# Tuning an antibody against a Pseudomonas DUF6966 protein

The starting design is an antibody Fv modelled against a DUF6966 domain-containing protein from Pseudomonas, where it sits across a helical surface and a short loop.

Target sequence: MKDIRKISTTLARTAELLRTFGHPQWVDRLEECSLALPQDTAYAFSRLMSLYGGMGSINDVVLYENAKPLLDENNELQGLLSVLHQLCAGSH

Starting design: VH: EVQLVESGGGLVKPGGSLKLSCAASGFTISDHAMSWVRQTPEKRLEWVAMILPRSDRSYYPDSVKGRFTISRDNAKNTLYLQMSSLRSEDTAMYYCARVGRFSSLDYWGQGTLVTVSS VL: DIQMTQSPASQSASLGESVTITCLASQTVDNYVAWYQQKPGKSPQLLIYAASKLADGVPSRFSGSGSGTKFSFKISSLQAEDFVSYYCQQLLLSSMTFGGGTKLEIK

In silico complex, binder last:
Amino acid sequence: MKDIRKISTTLARTAELLRTFGHPQWVDRLEECSLALPQDTAYAFSRLMSLYGGMGSINDVVLYENAKPLLDENNELQGLLSVLHQLCAGSH
Amino acid sequence: EVQLVESGGGLVKPGGSLKLSCAASGFTISDHAMSWVRQTPEKRLEWVAMILPRSDRSYYPDSVKGRFTISRDNAKNTLYLQMSSLRSEDTAMYYCARVGRFSSLDYWGQGTLVTVSS
Amino acid sequence: DIQMTQSPASQSASLGESVTITCLASQTVDNYVAWYQQKPGKSPQLLIYAASKLADGVPSRFSGSGSGTKFSFKISSLQAEDFVSYYCQQLLLSSMTFGGGTKLEIK
């Protein structure tokens, strides 16, 4: 059983972090997934998992401020993305 | 300037149908999730439809599922709500709203009144 | 569905005072709460999103706080235009639910 609430809160925190540091196209994709829950969970998980892997995927995002990578914020982003992947990946 | 203008409200009999329109300006309607929210005569607010950007997937609460359909015409930058099998409890002011950050409704139209009465 | 219990239903206050309005969610909604202002004859307008973040252009006398199930909305230094209606809304998941509203009246 998937924890839809935890998935939704993790999506929203990830989206807020990405919005804060100038990644609105990724934010749009994450929020689309969130809006589809819970009525359309298969669609939401498929779209979310499609964002991972490969060159230029959400895993490759690095947060910057004034051309400097942000240590704490990038660690948080990667943790959120890992939790999100873990929560969703068991939905075959 | 973002604007949303609803139209198409009116008086209908129970069991009837009505199609509401919401003309959008100042933004591209297909880039945003959009919603319809109604306000009853008792001033209660109730969400009744949502449509995702680009994919045209739509979602409804159980109270209207199967009777209401949200759609949009991207060429006209216009959102629609097709209502059928109307009941007296559907009487309300219907607002078109844009979904913004954290799924909040950041812009609302002025509303269009739907009255369902014999 | 998640119920939002908003209190009080009405409240009187004087210019310059502060007021607090409360919403209780029937289940945790984390910080996915918005607050709206509705002037008579007008549509709602967003004031607060994510429980505590001011929408663009909203005066700083408006504030929100809370997480989980209990949320507060505060207006400091009430001005004449603030004596209108306010609604909370939970926004976790697509089953959006509004509080019943609070009408703020001048004493």

The light chain lies along target Arg5 to Ala12 and reaches the loop at target Leu37. The heavy chain covers target Glu32 to Tyr43 and extends to target Glu16 and Arg19. Numbering runs sequentially along each chain. All structures and binding changes here are computed predictions, not laboratory observations.

## 1. Heavy Arg57 to His, light Ser94 to Phe

Q: Heavy Arg57 forms a salt bridge with target Asp40 and rests against Tyr43, while light Ser94 hydrogen-bonds to the target Leu37 backbone. Is this mutant better, worse or the same as the starting design?

A: Far worse, by prediction. No reliable binding arrangement emerges, so neither substitution can be singled out.

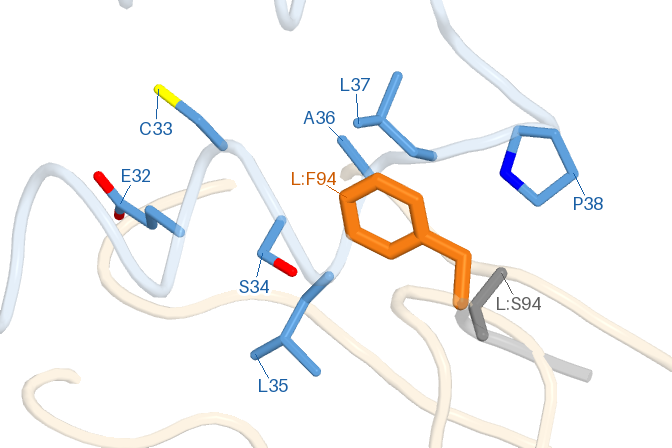
Light Ser94 to Phe overlaid on the earlier pose near target Leu37, with the old side chain gray, the new one orange and target residues blue. Only one of the repeated predictions is pictured each time, with dashes for its possible hydrogen bonds; some don't hold up in repeat predictions, and the text doesn't count them.

## 2. Heavy Arg57 to Tyr and Val99 to Asp, light Thr28 to Ser

Q: Heavy Arg57 pairs with target Asp40, heavy Val99 grazes target Leu35, and the light Thr28 backbone hydrogen-bonds to target Arg5. Do these substitutions raise binding?

A: They don't; they sharply lower predicted binding. The mutant's placement is uncertain, leaving the cause open.

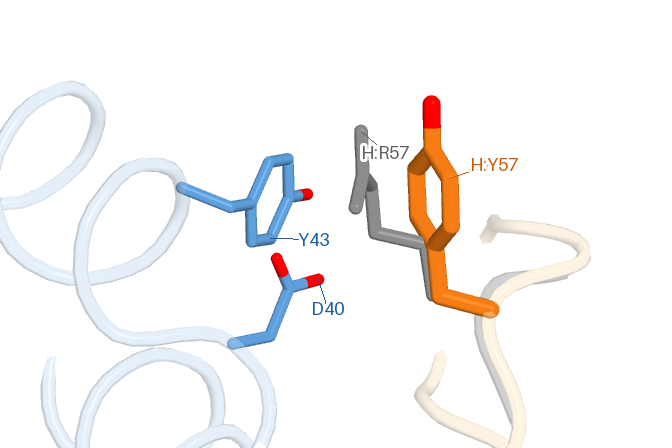
Heavy Arg57 to Tyr overlaid on the earlier pose, beside target Asp40 and Tyr43.

## 3. Heavy Met50 to Tyr and Arg57 to Phe, light Asp30 to His

Q: Heavy Met50 touches target Leu35, heavy Arg57 meets target Asp40, and light Asp30 touches target Thr9. How does this mutant stack up against the running best?

A: Far behind it in modelled binding, with no dependable structure to show why.

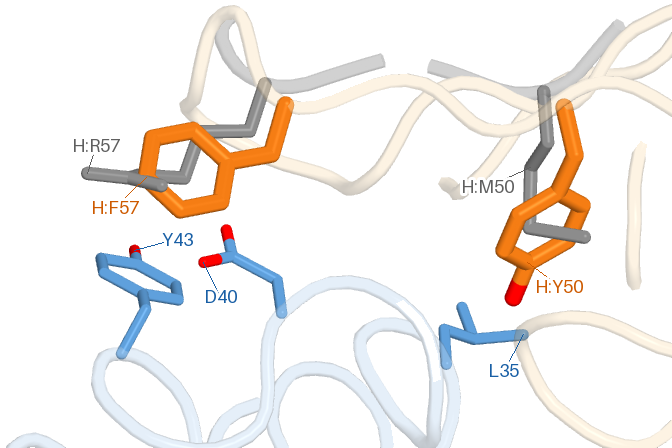
Heavy Met50 to Tyr and Arg57 to Phe overlaid on the earlier pose, with target Leu35, Asp40 and Tyr43.

## 4. Heavy Tyr59 to Phe and Phe102 to Trp

Q: Heavy Tyr59 lies against target Ala36, Gln39 and Asp40, hydrogen-bonding to the last. Heavy Phe102 touches target Glu16. Does the mutant gain or lose affinity?

A: It loses predicted affinity. Heavy Phe59 keeps the packing but lacks the hydrogen-bonding hydroxyl, while heavy Trp102 reaches target Glu16 and Arg19. The missing bond is a plausible cause, though the tryptophan may contribute.

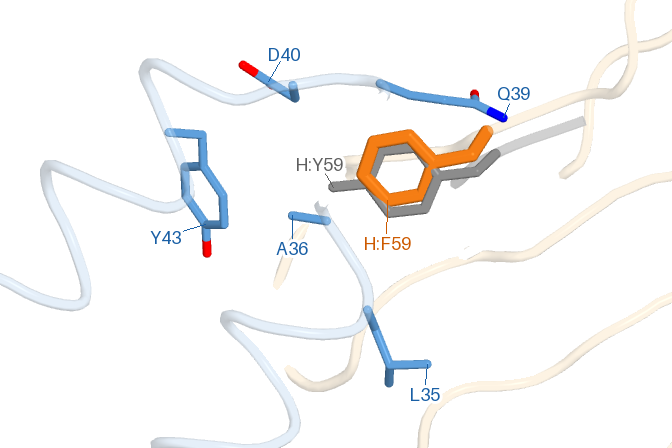
Heavy Tyr59 to Phe, with target Ala36, Gln39 and Asp40.

## 5. Heavy Arg57 to Val

Q: Only heavy Arg57, the partner of target Asp40 and Tyr43, changes here. Does the mutant bind more tightly than the running best?

A: No, it is predicted to bind less tightly. Its pose is uncertain, but losing the salt bridge would fit both this result and the earlier mutants that replace this arginine.

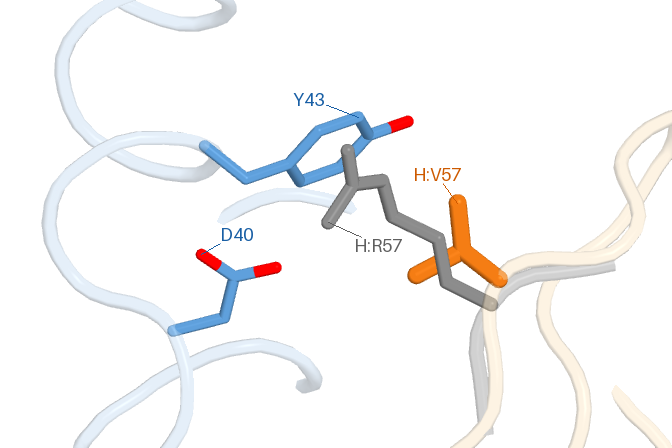
Heavy Arg57 to Val, with target Asp40 and Tyr43.

## 6. Light Ser94 to Tyr

Q: Light Ser94 hydrogen-bonds to the target Leu37 backbone through both its own backbone and its hydroxyl. Is tyrosine an improvement?

A: No, it's a large predicted step backward, with no convincing pose. An aromatic ring probably cannot fit where the backbones come so close, which may also apply to the earlier phenylalanine.

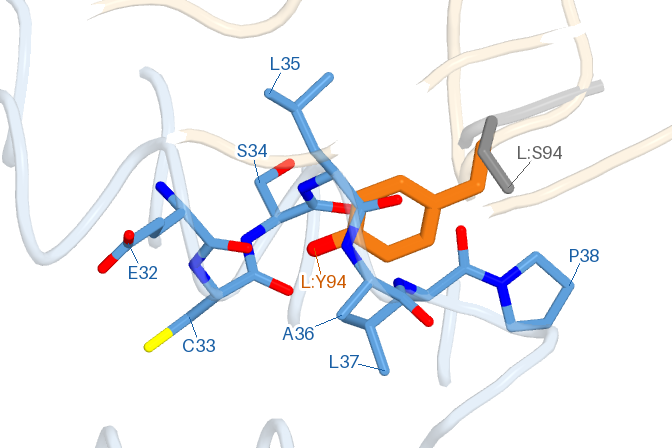
Light Ser94 to Tyr overlaid on the earlier pose, near target Leu35, Leu37 and Pro38.

## 7. Heavy Arg57 to Val, light Gln27 to Glu and Asp30 to Ser

Q: Heavy Arg57 pairs with target Asp40, light Gln27 hydrogen-bonds to target Arg5, and light Asp30 touches target Thr9. Is this mutant better, worse or the same?

A: Worse, as modelled. Light Glu27 gains a salt bridge to target Arg5, and light Ser30 only brushes target Ala12. Heavy Val57 touches target Tyr43 but loses Asp40, and the new bridge apparently cannot offset the losses.

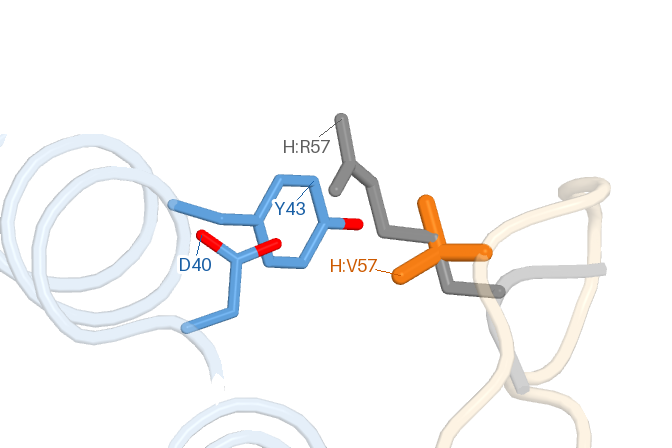
Heavy Arg57 to Val beside target Asp40 and Tyr43.

## 8. Heavy Met50 to Ile

Q: Heavy Met50 rests on target Leu35. Does isoleucine raise binding?

A: It doesn't; predicted binding is flat, and methionine stays. Isoleucine touches the same leucine, suggesting that either hydrophobic side chain serves.

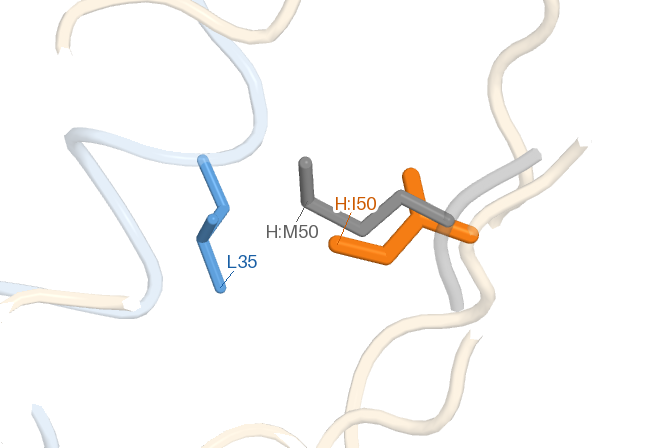
Heavy Met50 to Ile, with target Leu35.

## 9. Heavy Phe102 to Arg

Q: Heavy Phe102 lies against target Glu16. How does the arginine mutant stack up against the running best?

A: Roughly level in the prediction, so it is not kept. The arginine only skims target Glu16 and Glu31, forming no salt bridge despite their opposite charge.

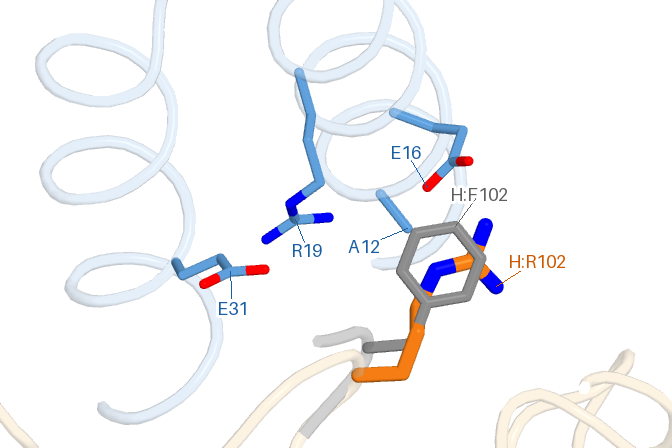
Heavy Phe102 to Arg, with target Glu16, Arg19 and Glu31.

## 10. Heavy Arg101 to Gly and Phe102 to Asn

Q: Heavy Arg101 sits against target Arg19, and heavy Phe102 against target Glu16. Does this mutant gain or lose affinity?

A: It gains predicted affinity and becomes the running best. Heavy Gly101 makes little contact, while heavy Asn102 hydrogen-bonds to target Arg19 and, through its backbone, Glu31. Light Tyr32 also bonds to target Glu31. Relief of repulsion between the arginines and the new bonds may both help, but their shares cannot be separated.

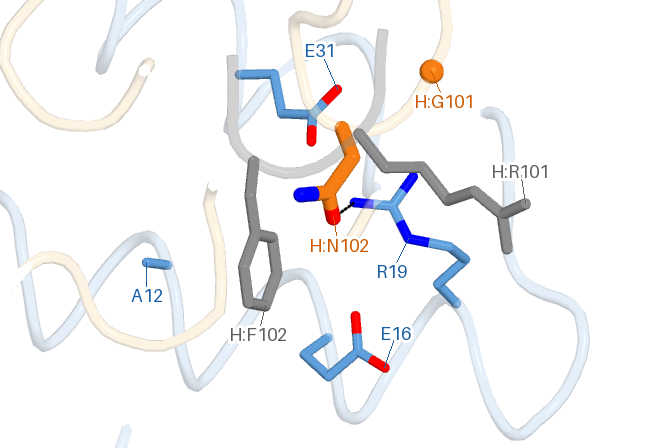
Heavy Arg101 to Gly and Phe102 to Asn, with target Glu16, Arg19 and Glu31.

## 11. Heavy Leu52 to Arg and Ser55 to Tyr, light Leu93 to Val

Q: Heavy Leu52 contacts target Glu32, Leu35 and Tyr43, heavy Ser55 grazes that tyrosine, and light Leu93 touches target Ser8. Is this mutant an improvement?

A: No, it's a large step backward in computed binding, and it cannot be placed reliably. A charge in the leucine's largely hydrophobic seat is one possible cause.

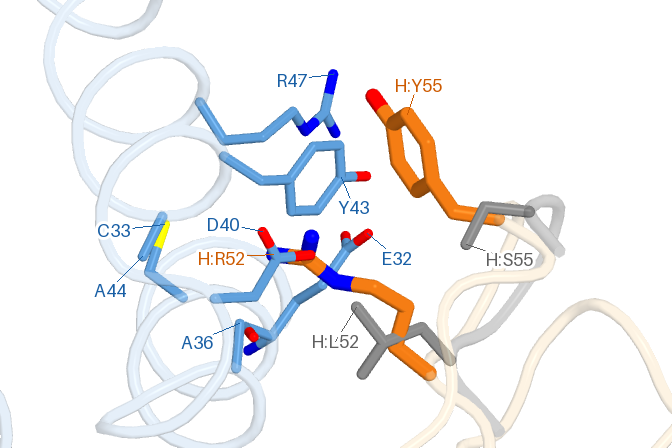
Heavy Leu52 to Arg and Ser55 to Tyr overlaid on the earlier pose, near target Glu32 and Tyr43.

## 12. Heavy Ser103 to Leu

Q: Heavy Ser103 lightly touches target Glu31 and Leu35. Is leucine an improvement over the running best?

A: Yes, a predicted improvement, and it carries forward. Heavy Leu103 packs against both residues, probably filling space that serine leaves open. The gain comes even though heavy Asn102 loses its backbone bond to target Glu31.

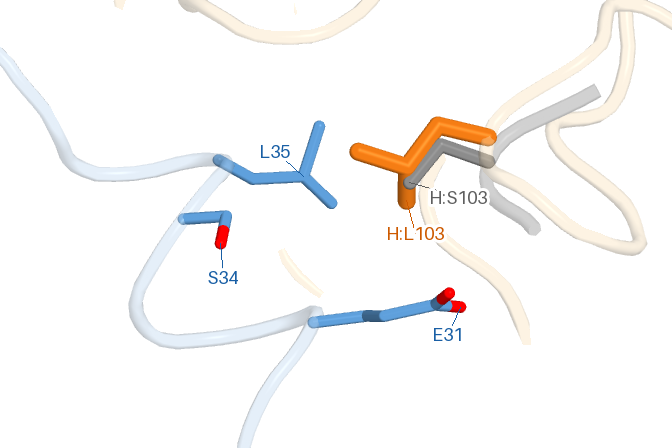
Heavy Ser103 to Leu, with target Glu31, Ser34 and Leu35.

## 13. Light Asp30 to Val, Asn31 to Tyr and Tyr32 to Leu

Q: Light Asp30 now touches target Ala12, and light Asn31 grazes target Glu16. Light Tyr32 contacts target Ala12 and hydrogen-bonds to Glu31. Is this mutant better, worse or the same?

A: Better, by prediction, and all three substitutions are kept. Light Val30 covers target Thr9 and Ala12, and light Tyr31 covers target Ala12 and Glu16, while light Leu32 scarcely makes contact. Broader packing along the helix may outweigh the lost hydrogen bond.

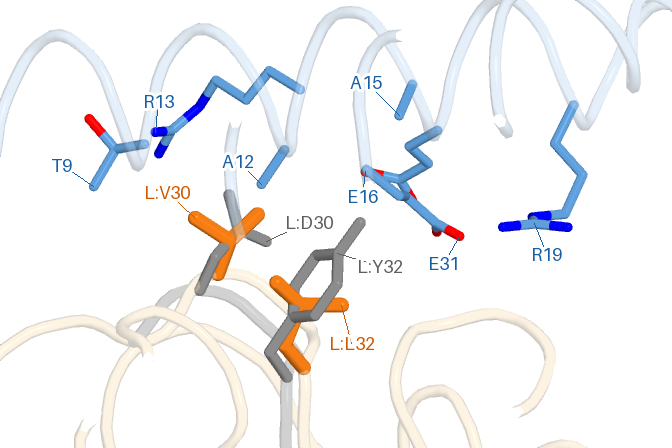
Light Asp30 to Val and Tyr32 to Leu, with target Thr9, Ala12, Glu16 and Glu31.

## 14. Heavy His32 to Tyr

Q: Heavy His32 has no consistent contact with the target. Does tyrosine raise binding?

A: It doesn't; modelled binding is flat, and histidine stays. Tyrosine makes no lasting contact either, which likely explains the result.

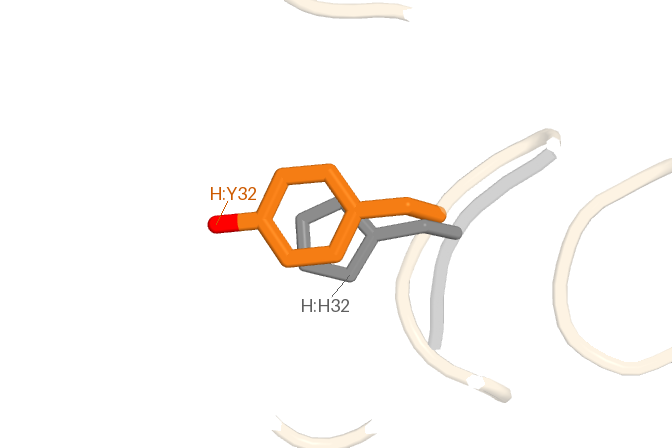
Heavy His32 to Tyr, with no target residue close enough to draw.

## 15. Heavy Tyr59 to Ser

Q: Heavy Tyr59 spans target Ala36, Gln39 and Asp40 and hydrogen-bonds to the aspartate. How does the serine mutant stack up?

A: Far behind the running best in predicted binding. Serine touches only target Gln39. Alongside the phenylalanine mutant, this suggests that the ring both supplies packing and holds the hydroxyl within reach of target Asp40.

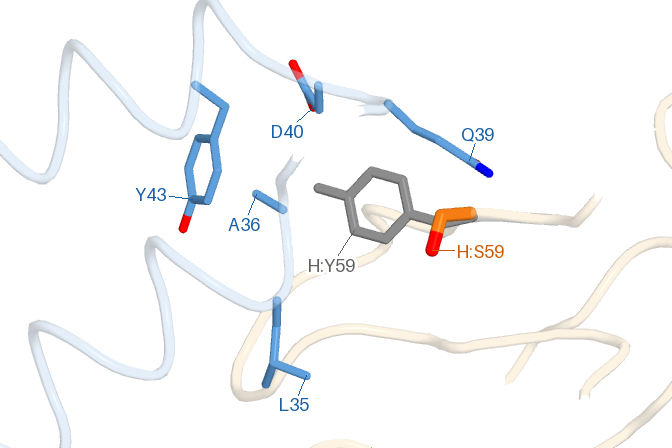
Heavy Tyr59 to Ser, with target Ala36, Gln39 and Asp40.

## 16. Light Ser94 to Val and Ser95 to Pro

Q: Light Ser94 hydrogen-bonds to the target Leu37 backbone, while light Ser95 has no regular target partner. Does this mutant gain or lose affinity?

A: It loses predicted affinity. Light Val94 keeps the bond between backbones but has no hydroxyl for the side-chain bond. That may be the cause, although light Pro95, still away from the target, could also constrain the loop.

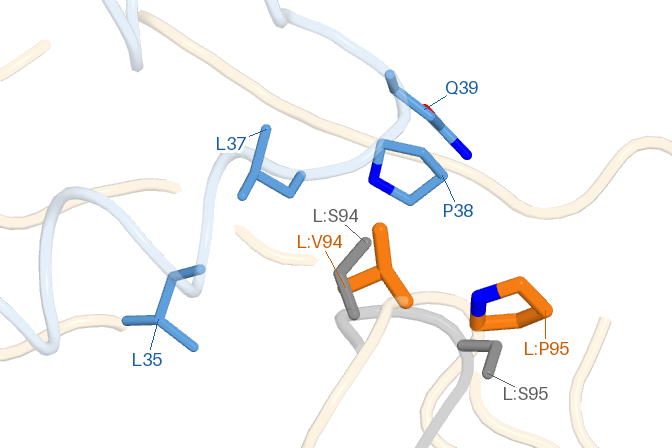
Light Ser94 to Val and Ser95 to Pro, with target Leu37, Pro38 and Gln39.

## 17. Heavy Arg54 to Asn and Asn102 to Tyr, light Leu91 to Gly

Q: In the running best, the heavy Asn102 backbone again bonds to target Glu31. Heavy Arg54 and light Leu91 make no persistent target contact. Does this mutant bind more tightly?

A: No, about as tightly by prediction, so it is not kept. Heavy Tyr102 retains the backbone bond and adds packing and a hydrogen bond with target Arg19, while the other two positions stay clear. The contacts don't explain why no gain follows.

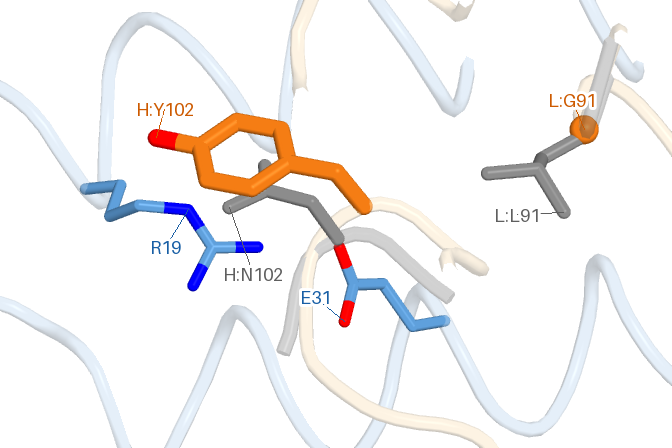
Heavy Asn102 to Tyr and light Leu91 to Gly, with target Arg19 and Glu31.

## The final design

The overall best is mutant 13, which carries heavy Arg101 to Gly, Phe102 to Asn and Ser103 to Leu, plus light Asp30 to Val, Asn31 to Tyr and Tyr32 to Leu. It is predicted to bind far better than the starting design, with moderate confidence in the modelled interface.

Final design: VH: EVQLVESGGGLVKPGGSLKLSCAASGFTISDHAMSWVRQTPEKRLEWVAMILPRSDRSYYPDSVKGRFTISRDNAKNTLYLQMSSLRSEDTAMYYCARVGGNLSLDYWGQGTLVTVSS VL: DIQMTQSPASQSASLGESVTITCLASQTVVYLVAWYQQKPGKSPQLLIYAASKLADGVPSRFSGSGSGTKFSFKISSLQAEDFVSYYCQQLLLSSMTFGGGTKLEIK

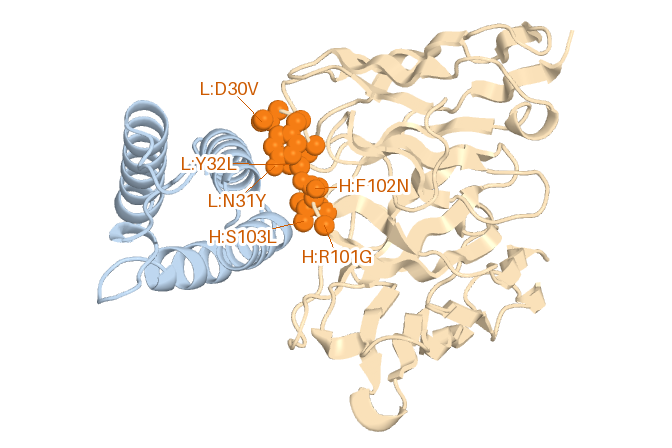
The whole final complex, with the target pale blue, the binder pale orange and side chains that differ from the start as orange spheres.

## What this target wants from a binder

Around the target's loop, the predictions favor specific polar partners: arginine at heavy 57 to pair with target Asp40, tyrosine at heavy 59 for packing and hydrogen bonding, and a small serine at light 94 against the target Leu37 backbone.

On the helices, they favor hydrophobic packing. Methionine or isoleucine at heavy 50 and leucines at heavy 52 and 103 surround target Leu35. Light Val30 and Tyr31, introduced together with light Leu32, cover target Thr9, Ala12 and Glu16. Near target Arg19, the uncharged pair of heavy Gly101 and Asn102 is favored, though heavy 102 appears to tolerate varied side chains.

The predictions argue against giving up the salt bridge to target Asp40, shrinking heavy Tyr59 or putting an aromatic ring at light 94. More tentatively, they also disfavor a positive charge at heavy 52 or 101.